# Nanobody mutations against an Actinomycetaceae Nudix hydrolase

The target was a Nudix hydrolase domain-containing protein from Actinomycetaceae.

Target sequence: MSVEKHASRAGDPSDKVRDSWLDEWSPDADGVPYRRAARVVVVDPEGRVLLVHGHDFDDIDHSWWFTVGGGLGDEGPREGAVRELREETGVSADPSRLVGPVLLRSDEFRFAARTVRQDEVFFVLAVSGEEARSARPGYDLTAAERETLDEFRWWSLAEIREAEAKGETFYPAGLADLVETWWPKWDGIVRNVTDRALE

Starting nanobody, numbered sequentially rather than by an antibody scheme: DVQLQESGGGSVQAGGSLTLSCTASGLDSDFYLMGWYRQAPGKERELIATITSGGTANYKDSVQGRFIITRDNTGDNTKSTVTLQMNRLKPEDTAVYYCNTRDFLTGEQTWGQGTRVTVSS

Predicted starting complex, target first:
């Protein structure tokens, strides 16, 4: 699921955008498309979290909220995390500002068109009020991202809990409770979660 | 470097149980995913179960509810043993089973030599 910047179907201009996405993915030992990814949980001084709404290109009603981030290629996780942060929000941060890794997630996600596998490492970044106000969500999105990412939004933890209880999907599940263990001070425990697609 | 030693396997009749074990040594962090793949004759290799150092397990649908993966970390996680308990075995579970480690931080993988499991009807 954390593969929210996912490609579209083949055979058309949208499919050409989707095909460029495949450059980030390689077959795992069983042929399932696989990548490593890094995520950044961006938290402002009031404890609000910056999330991205995305959808399955082939099923607009299959949608979810998740953290900024994406595929690593050959990058180290911290370097890739800050690059994705800048691309998606315009926020620049030195990799040393990231707290973590705070969370490991290894999941499969079933899109309408295919199943993919992703190993994710999560970091936390506390930003200043000025950094939060200066963010430009959607700053330097790829064509594939423009096709599948709908909205960036700051969420309070109470809002996340309320929306999740009402049936909106957040990744990782129980995100608000996880953030409470990371912010304002990380409790030092690296957590491990599974996604809905494998449970 | 990470090294894997597999054990277990063998032949059983359908409905039986087997336990596979894999010990990884030379681990230098808590960030290794461990798991099992299998490859039946004439088929592609498939991932069937994984487990994180924190004990979070994932299963392929075809083994969910029948197979149980567990992990015991010792020596400050420099050595980990993963056990795959396989219950209610079916002839289609016949395969060579491979232990695997994957480093979350670097993506590097290590593979076991493979352990044969045969399930007769």
């Amino acid at each position: 699921m954390s593969v929210e910047k996912h490609a579209s179907r083949a055979g058309d201009p949208s499919d050409k955008v989707r095909d460029s996405w495949l450059d980030e993915w390689s077959p795992d030992a069983d042929g399932v498309p696989y990548r490593r990814a890094a995520r950044v949980v961006v938290v402002d001084p009031e404890g609000r979290v910056l999330l991205v709404h995305g959808h399955d290109f082939d099923d607009i009603d299959h949608s979810w909220w998740f953290t900024v981030g994406g595929g690593l290629g050959d990058e180290g996780p911290r370097e890739g995390a800050v690059r994705e942060l800048r691309e998606e929000t315009g926020v620049s941060a030195d990799p040393s500002r990231l707290v973590g890794p705070v969370l490991l997630r290894s999941d499969e996600f079933r899109f309408a068109a295919r199943t993919v596998r992703q190993d994710e490492v999560f970091f936390v970044l506390a930003v200043s009020g000025e950094e939060a106000r200066s963010a430009r969500p959607g700053y330097d999105l790829t064509a594939a991202e423009r096709e599948t990412l709908d909205e960036f939004r700051w969420w309070s933890l109470a809002e996340i809990r309320e929306a999740e209880a009402k049936g909106e999907t957040f990744y990782p599940a129980g995100l608000a409770d996880l953030v409470e263990t990371w912010w304002p001070k990380w409790d030092g425990i690296v957590r491990n979660v599974t996604d809905r697609a494998l449970e | 470097d990470v090294q894997l030693q597999e054990s277990g396997g063998g032949s059983v009749q359908a409905g039986g149980s087997l336990t596979l074990s894999c010990t990884a040594s030379g681990l230098d962090s808590d960030f290794y995913l461990m798991g099992w793949y299998r490859q039946a004759p004439g088929k592609e290799r498939e991932l069937i179960a994984t487990i994180t150092s924190g004990g979070t397990a994932n299963y392929k649908d075809s083994v969910q509810g029948r197979f149980i993966i567990t992990r015991d970390n010792t020596g400050d996680n420099t050595k980990s043993t993963v056990t795959l308990q396989m219950n209610r075995l079916k002839p289609e579970d016949t395969a060579v089973y491979y232990c695997n480690t994957r480093d979350f931080l670097t993506g590097e993988q290590t593979w076991g030599q493979g352990t044969r499991v045969t399930v007769s009807s």

All structures and effects on binding here were computed, not measured, and may be mistaken.

## Step 1: L105Y

The L105Y variant showed greatly reduced predicted binding to the target. In the starting design, Leu105 of the binder's CDR3 rested against target Pro77 and made a backbone hydrogen bond to target Arg36. With tyrosine there, the binder could not be placed reliably. A backbone bond does not require a particular side chain, so the long, rigid ring may simply have fitted poorly. The starting sequence remained the working design.

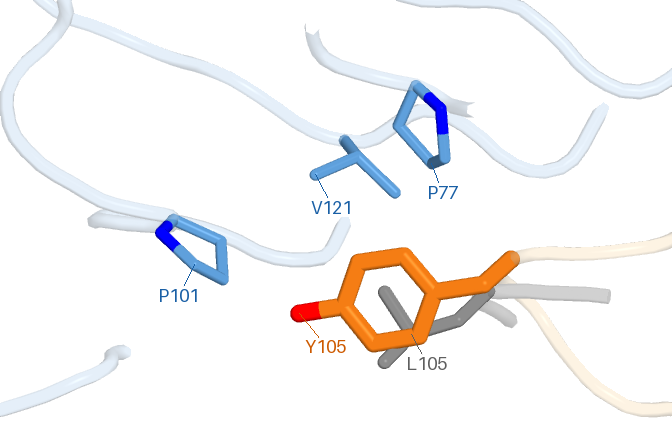
L105Y is shown near target Pro77, Pro101 and Val121, with the old side chain gray, the new one orange and target residues blue. Only one of the repeated predictions is pictured each time, with dashes for its possible hydrogen bonds; the text counts only contacts that most of the models share.

## Step 2: T56I and N58K

Predicted binding after T56I and N58K together was much weaker. Both positions lie in CDR2. Binder Thr56 had lain along target residues Asn192 to Thr194, hydrogen bonding to the Asn192 backbone, while binder Asn58 had bonded to target Thr194 and the backbone of target Ser106.

Isoleucine has no hydroxyl, and lysine cannot reproduce a short amide's geometry, so both sets of bonds were at risk. No dependable complex emerged, and the pair was dropped without showing which mutation was responsible.

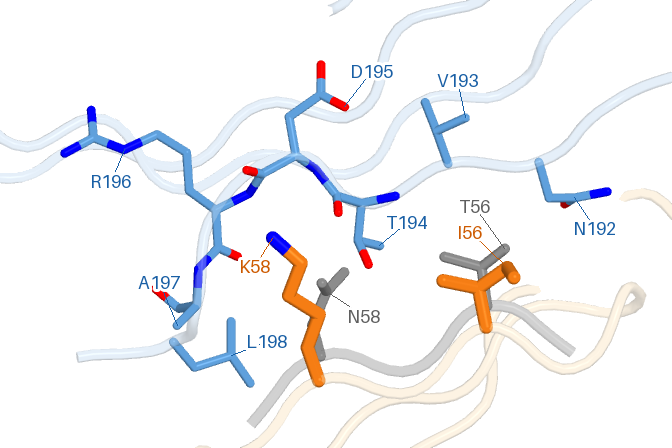
T56I and N58K are shown beside the target stretch from Asn192 to Leu198.

## Step 3: N58K

For N58K alone, the computed call was far worse. The binder's position was again uncertain, leaving no trustworthy lysine contacts to examine. Asn58 had linked two target strands, through Ser106 and Thr194, and in this background a flexible lysine apparently could not make up for that link. The working design did not change.

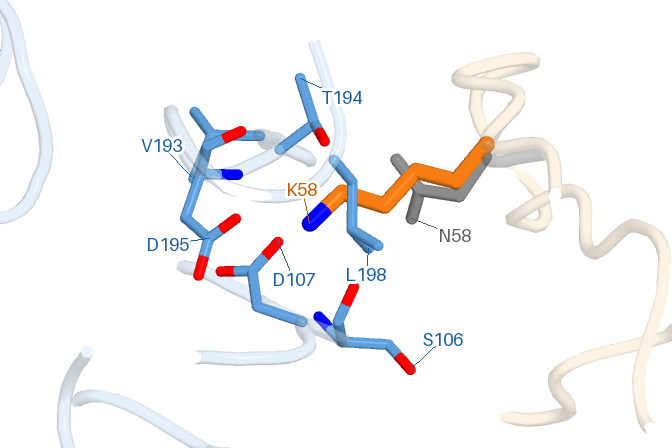
N58K is overlaid on the earlier pose, near target Ser106, Asp107 and Thr194.

## Step 4: F31Y and N58K

According to the prediction, F31Y with N58K made the binder better at holding the target. In CDR1, Tyr31 sat against target Pro101, Leu104 and Val190, just as Phe31 had. Binder Lys58 traded the asparagine's hydrogen bonds for a salt bridge with target Asp107, contact with target Thr194 and Arg196, and a bond to the Arg196 backbone. Elsewhere, binder Tyr37 lost its hydrogen bond to target Asp28, and binder Thr56 lost its bond and close contact with target Asn192.

Lysine suits a site with a carboxylate in reach, yet the same mutation had fared badly alone. Its value evidently depended on Tyr31, for reasons the unchanged contacts at position 31 did not reveal. F31Y was never tried by itself. Both mutations entered the working design.

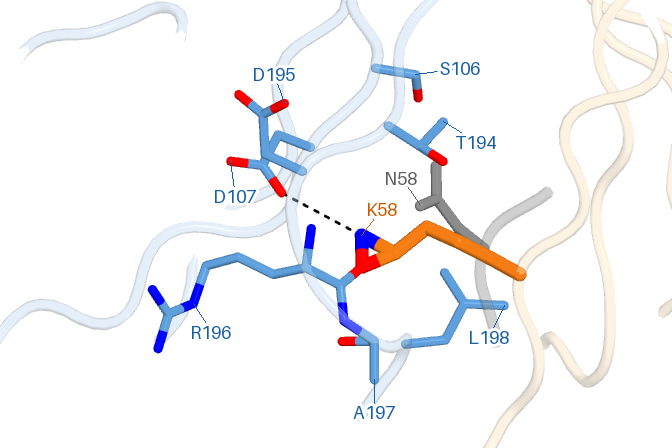
N58K is shown with target Asp107, Thr194, Arg196 and their neighbors.

## Step 5: T106A

Next came T106A, which was expected to worsen binding sharply. Thr106 in the binder's CDR3 had only grazed target Arg36, yet the alanine variant had no reliable placement. So faint a contact did not explain the loss. The threonine may have helped shape the loop carrying binder Phe104 and Leu105, and it was kept.

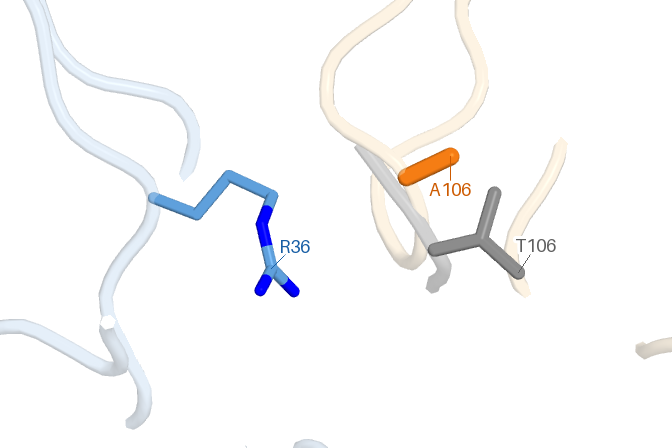
T106A is shown next to target Arg36.

## Step 6: Y31W and L33T

The variant with Y31W and L33T showed far weaker binding in the model. In CDR1, Tyr31 had covered the hydrophobic patch of target Pro101, Leu104 and Val190, while Leu33 lightly brushed target Ser106. Tryptophan demands more room, and threonine is shorter and more polar than leucine. Either could have disturbed the fit, but with no credible complex their effects could not be separated. Neither was retained.

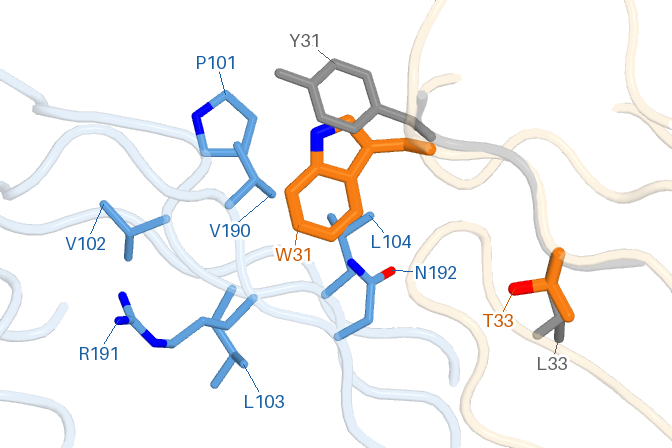
Y31W and L33T are superimposed on the earlier pose, near target Pro101, Leu104 and Val190.

## Step 7: Y59S and T106I

After Y59S and T106I, modelled binding fell steeply. Tyr59 in CDR2 had made no lasting target contact, and binder Thr106 had only its slight one with target Arg36. The variant could not be positioned with confidence, which those contacts did not account for. Removing an aromatic ring or a loop hydroxyl might have unsettled the nanobody itself. The pair was discarded.

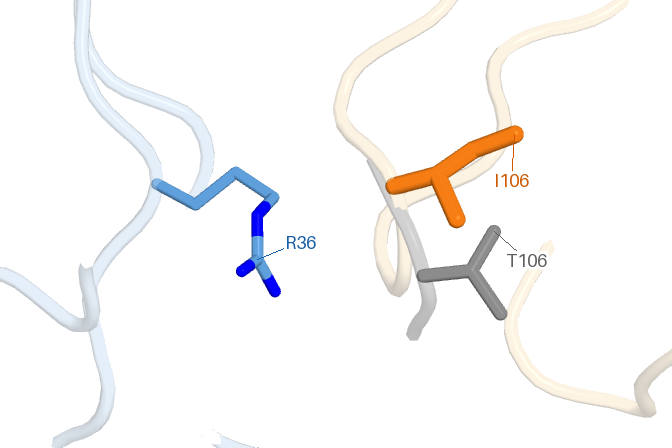
T106I is shown alongside target Arg36.

## Step 8: Y31T and K58R

Y31T with K58R drew a predicted call of much worse, with no dependable pose. Threonine removed the binder ring that had lain over target Pro101, Leu104 and Val190. Arginine kept the charge of binder Lys58, but its broad, flat tip might not have reached target Asp107 and the Arg196 backbone in the same way. Neither explanation was tested separately, and the working design kept Tyr31 and Lys58.

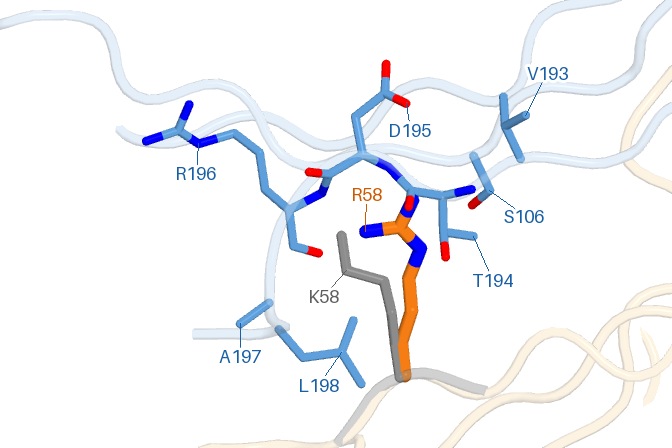
K58R is laid onto the earlier pose, near target Ser106, Thr194 and Arg196.

## Step 9: F104K

By the prediction, F104K left the binder much worse at holding the target. Phe104 in CDR3 had spread across target Leu104, Arg105, Ser106 and Asp119. The lysine still touched target Leu104, bonded to its backbone, and formed hydrogen bonds with target Ser106 and Asn192. Binder Asp30 and Ser53 also gained bonds to Asn192, while binder Tyr31 lost touch with target Val190.

The extra hydrogen bonds did not compensate. A flat ring probably covered these strands better than a narrow chain could, and a charged amine is costly to pull out of water without an acidic partner. Phe104 stayed.

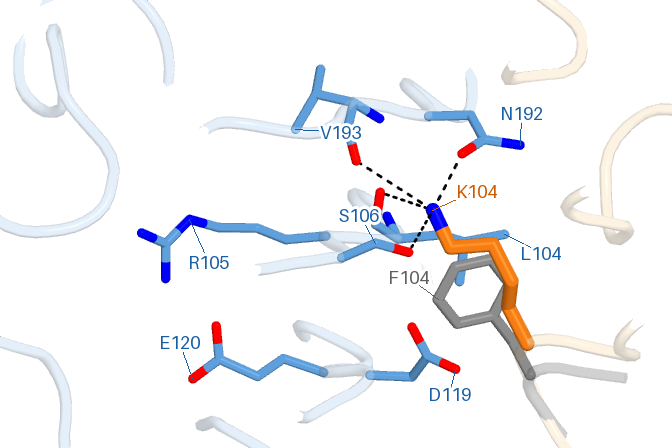
F104K is shown among target Leu104, Ser106, Asp119 and Asn192.

## Step 10: Y31Q and F104L

Consider Y31Q with F104L, a pair predicted to weaken binding greatly. It removed both binder rings that had met target Leu104, one extending toward target Pro101 and the other toward target Asp119. Glutamine is polar, and leucine offers less flat surface than phenylalanine. No reliable complex was found, consistent with a need for aromatic coverage, though neither mutation could be blamed individually. Both were left out.

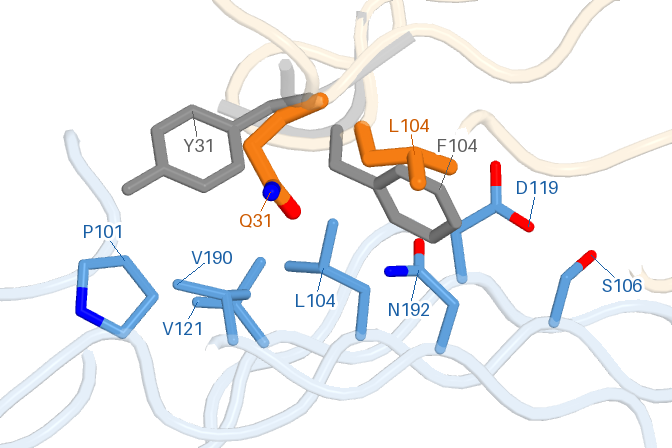
Y31Q and F104L are overlaid on the earlier pose, around target Pro101, Leu104 and Asp119.

## Step 11: G54R

The G54R variant showed improved predicted binding. Gly54 in CDR2 had scarcely reached target Asn192, whereas arginine lay against it, and neighboring binder Ser53 gained a hydrogen bond to the same residue. Binder Tyr31 lost its contact with target Val190.

No new salt bridge appeared, so the benefit plausibly came from a long side chain supplying surface where glycine had none. G54R joined F31Y and N58K in the working design.

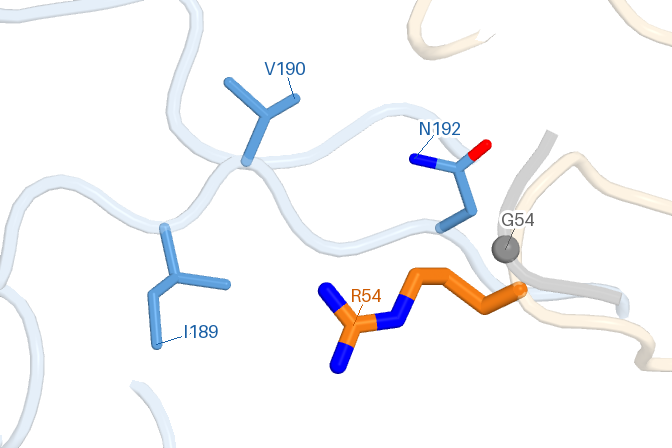
G54R is shown near target Ile189, Val190 and Asn192.

## Step 12: Q109S

Computed binding after Q109S was reduced. Gln109 in CDR3 had just reached target Asp28, and the shorter serine made no persistent target contact. Glutamine's length may have provided a useful polar contact at this acidic edge, although such a marginal touch was thin evidence for a mechanism. Gln109 was kept.

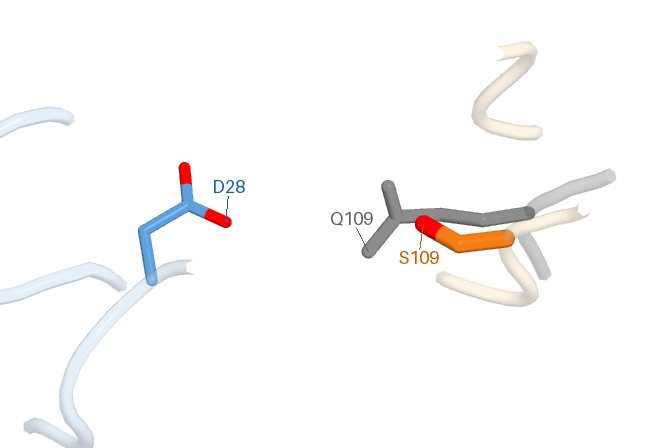
Q109S is shown beside target Asp28.

## Step 13: S53A

For S53A, the predicted call was no real difference. Removing the hydroxyl from binder Ser53 broke its hydrogen bond to target Asn192, leaving alanine in only faint contact. The bond may have been worth little more than the bonds to water it replaced. This also suggested that G54R had not depended on it. The working design kept serine.

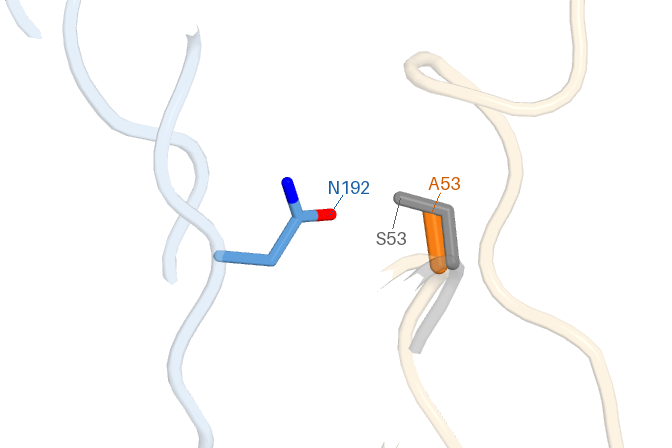
S53A is shown next to target Asn192.

## Step 14: D103G

According to the model, D103G made the binder no better or worse at holding the target. Neither aspartate nor glycine at this CDR3 position made sustained target contact, which may explain the tolerance. Binder Tyr37 regained its hydrogen bond to target Asp28 without any net advantage, and the mutation was not carried forward.

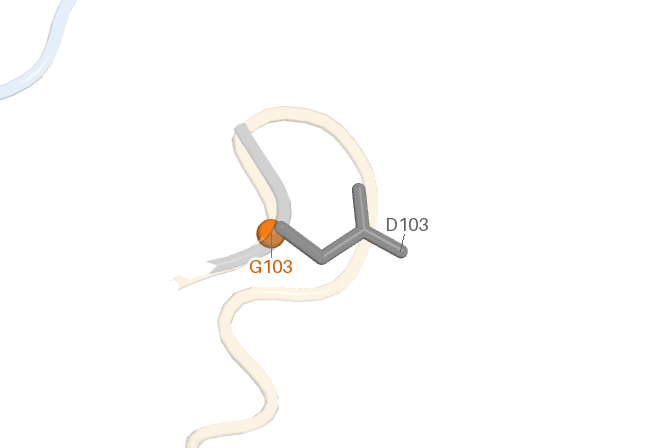
D103G is shown with no target residue close enough to be drawn.

## Step 15: S53A and T56I

Then came S53A with T56I, expected to worsen binding considerably. Binder Ala53 again gave up the bond to target Asn192, and binder Ile56 skimmed target Asn192 and Thr194 much as threonine had. The larger changes were distant. Binder Arg102 lost its salt bridge to target Asp28 and its contact with target Tyr34, and binder Tyr37 left target Asp30, although binder Tyr31 recovered target Val190.

Since S53A alone had been neutral, suspicion fell on T56I or the combination. The bulkier, nonpolar isoleucine may have nudged the binder enough to loosen the other side of the interface. The pair was dropped.

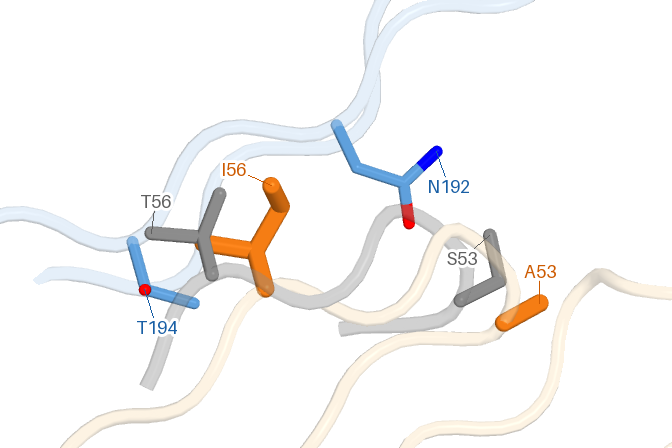
S53A and T56I are shown with target Asn192 and Thr194.

## Step 16: R102Q

The R102Q variant showed a large drop in predicted binding. Arg102 in CDR3 had formed salt bridges with both target Asp28 and Asp119 while leaning on target Tyr34. With glutamine, the nanobody adopted a different pose, and the residue only brushed target Arg36, Asp74, Glu75 and Gly76. A shorter, neutral amide cannot pair with two carboxylates as arginine can, so Arg102 probably anchored the binder's orientation. It was retained.

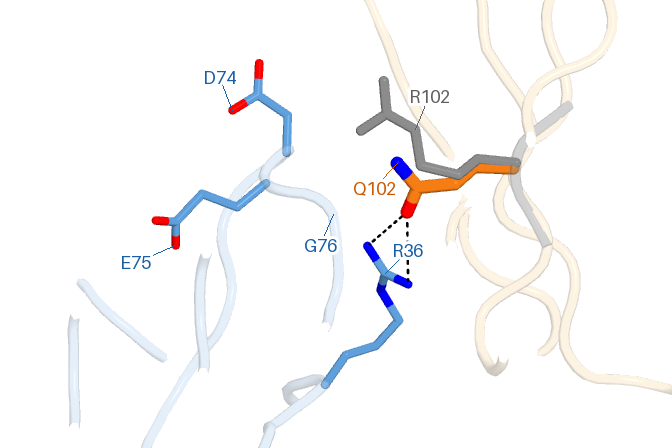
R102Q is shown with the old binder laid onto the new pose, near target Arg36, Asp74, Glu75 and Gly76.

## Step 17: Y31W

Predicted binding after Y31W alone was far lower. In the working design, binder Tyr31 now rested only on target Pro101, yet tryptophan left the complex without a convincing pose. Its larger ring system may not have fitted, or tyrosine's hydroxyl may have had a role the contacts did not show. This made Y31W a plausible contributor to the loss in step 6. Tyr31 remained.

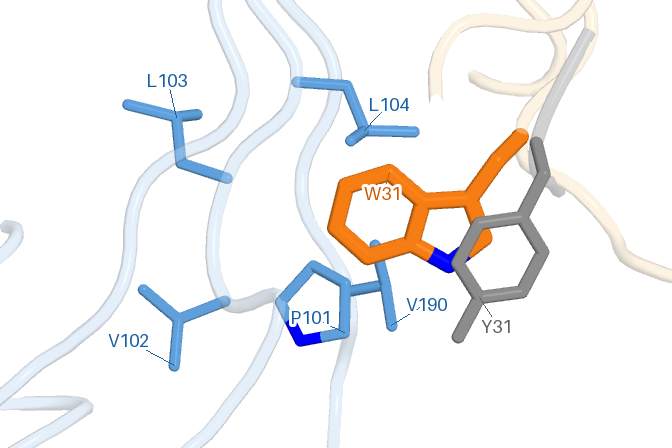
Y31W is superimposed on the earlier pose, near target Pro101, Leu104 and Val190.

## Step 18: S53T and L105V

S53T with L105V received a computed call of far worse. Binder Thr53 had a hydroxyl but did not keep serine's bond to target Asn192. Binder Val105 preserved the backbone bond to target Arg36, but touched target Pro77 where leucine had been touching target Val121, and the whole pose shifted.

Both new residues branch close to the backbone, which can restrict a loop. The tolerance of S53A hinted that the lost hydrogen bond was not the cause, but neither mutation was isolated. Neither was adopted.

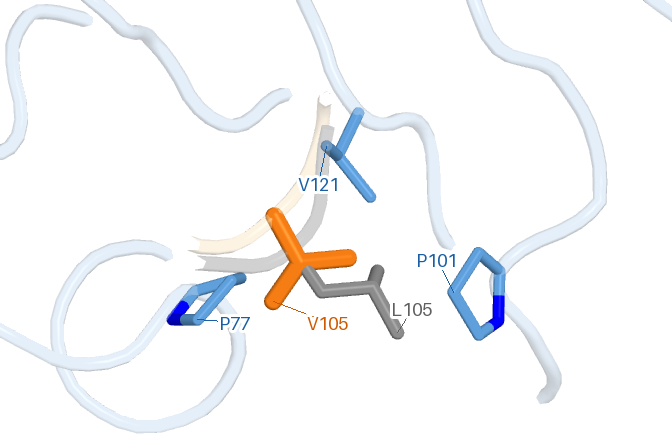
L105V is shown near target Pro77, Pro101 and Val121.

## The resulting design

The best design was the one from step 11, carrying F31Y, G54R and N58K. Its predicted binding was far better than the start's, and its modelled interface was moderately confident.

Final sequence: DVQLQESGGGSVQAGGSLTLSCTASGLDSDYYLMGWYRQAPGKERELIATITSRGTAKYKDSVQGRFIITRDNTGDNTKSTVTLQMNRLKPEDTAVYYCNTRDFLTGEQTWGQGTRVTVSS

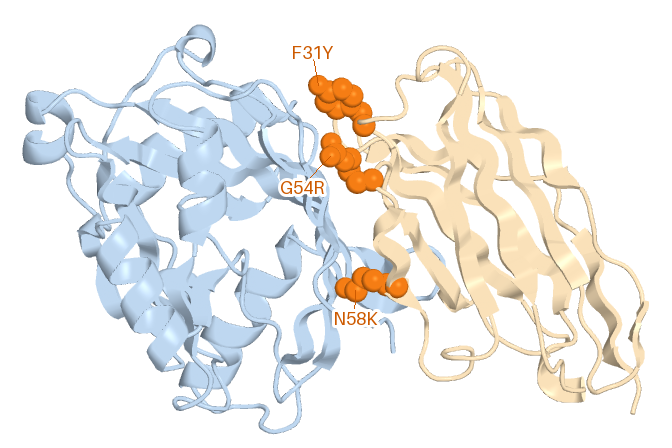
The whole final complex is shown with the target pale blue, the binder pale orange and the side chains that differ from the start as orange spheres.

## What this target wants from a binder

In CDR3, the predictions favored Arg102 between target Asp28 and Asp119, an aromatic Phe104 across target residues 104 to 106, and a medium-sized aliphatic Leu105 beside target Val121, with its backbone bonded to target Arg36. The binder's framework supported this arrangement, with Tyr37 and Trp111 against target Ala29 and Leu47 making a backbone bond to target Asp30.

In CDR1 and CDR2, they favored Tyr31 against target Pro101 together with Lys58 paired to target Asp107, since the lysine fared badly without the tyrosine. They also favored a long side chain, Arg54, against target Asn192.

The predictions argued against neutralizing binder position 102, putting lysine at 104, or using tryptophan at 31 or tyrosine at 105. They supported keeping binder Thr106, Gln109 and probably Thr56 despite their light contacts. Only S53A and D103G were neutral, and added hydrogen bonds were by themselves a poor guide to predicted binding.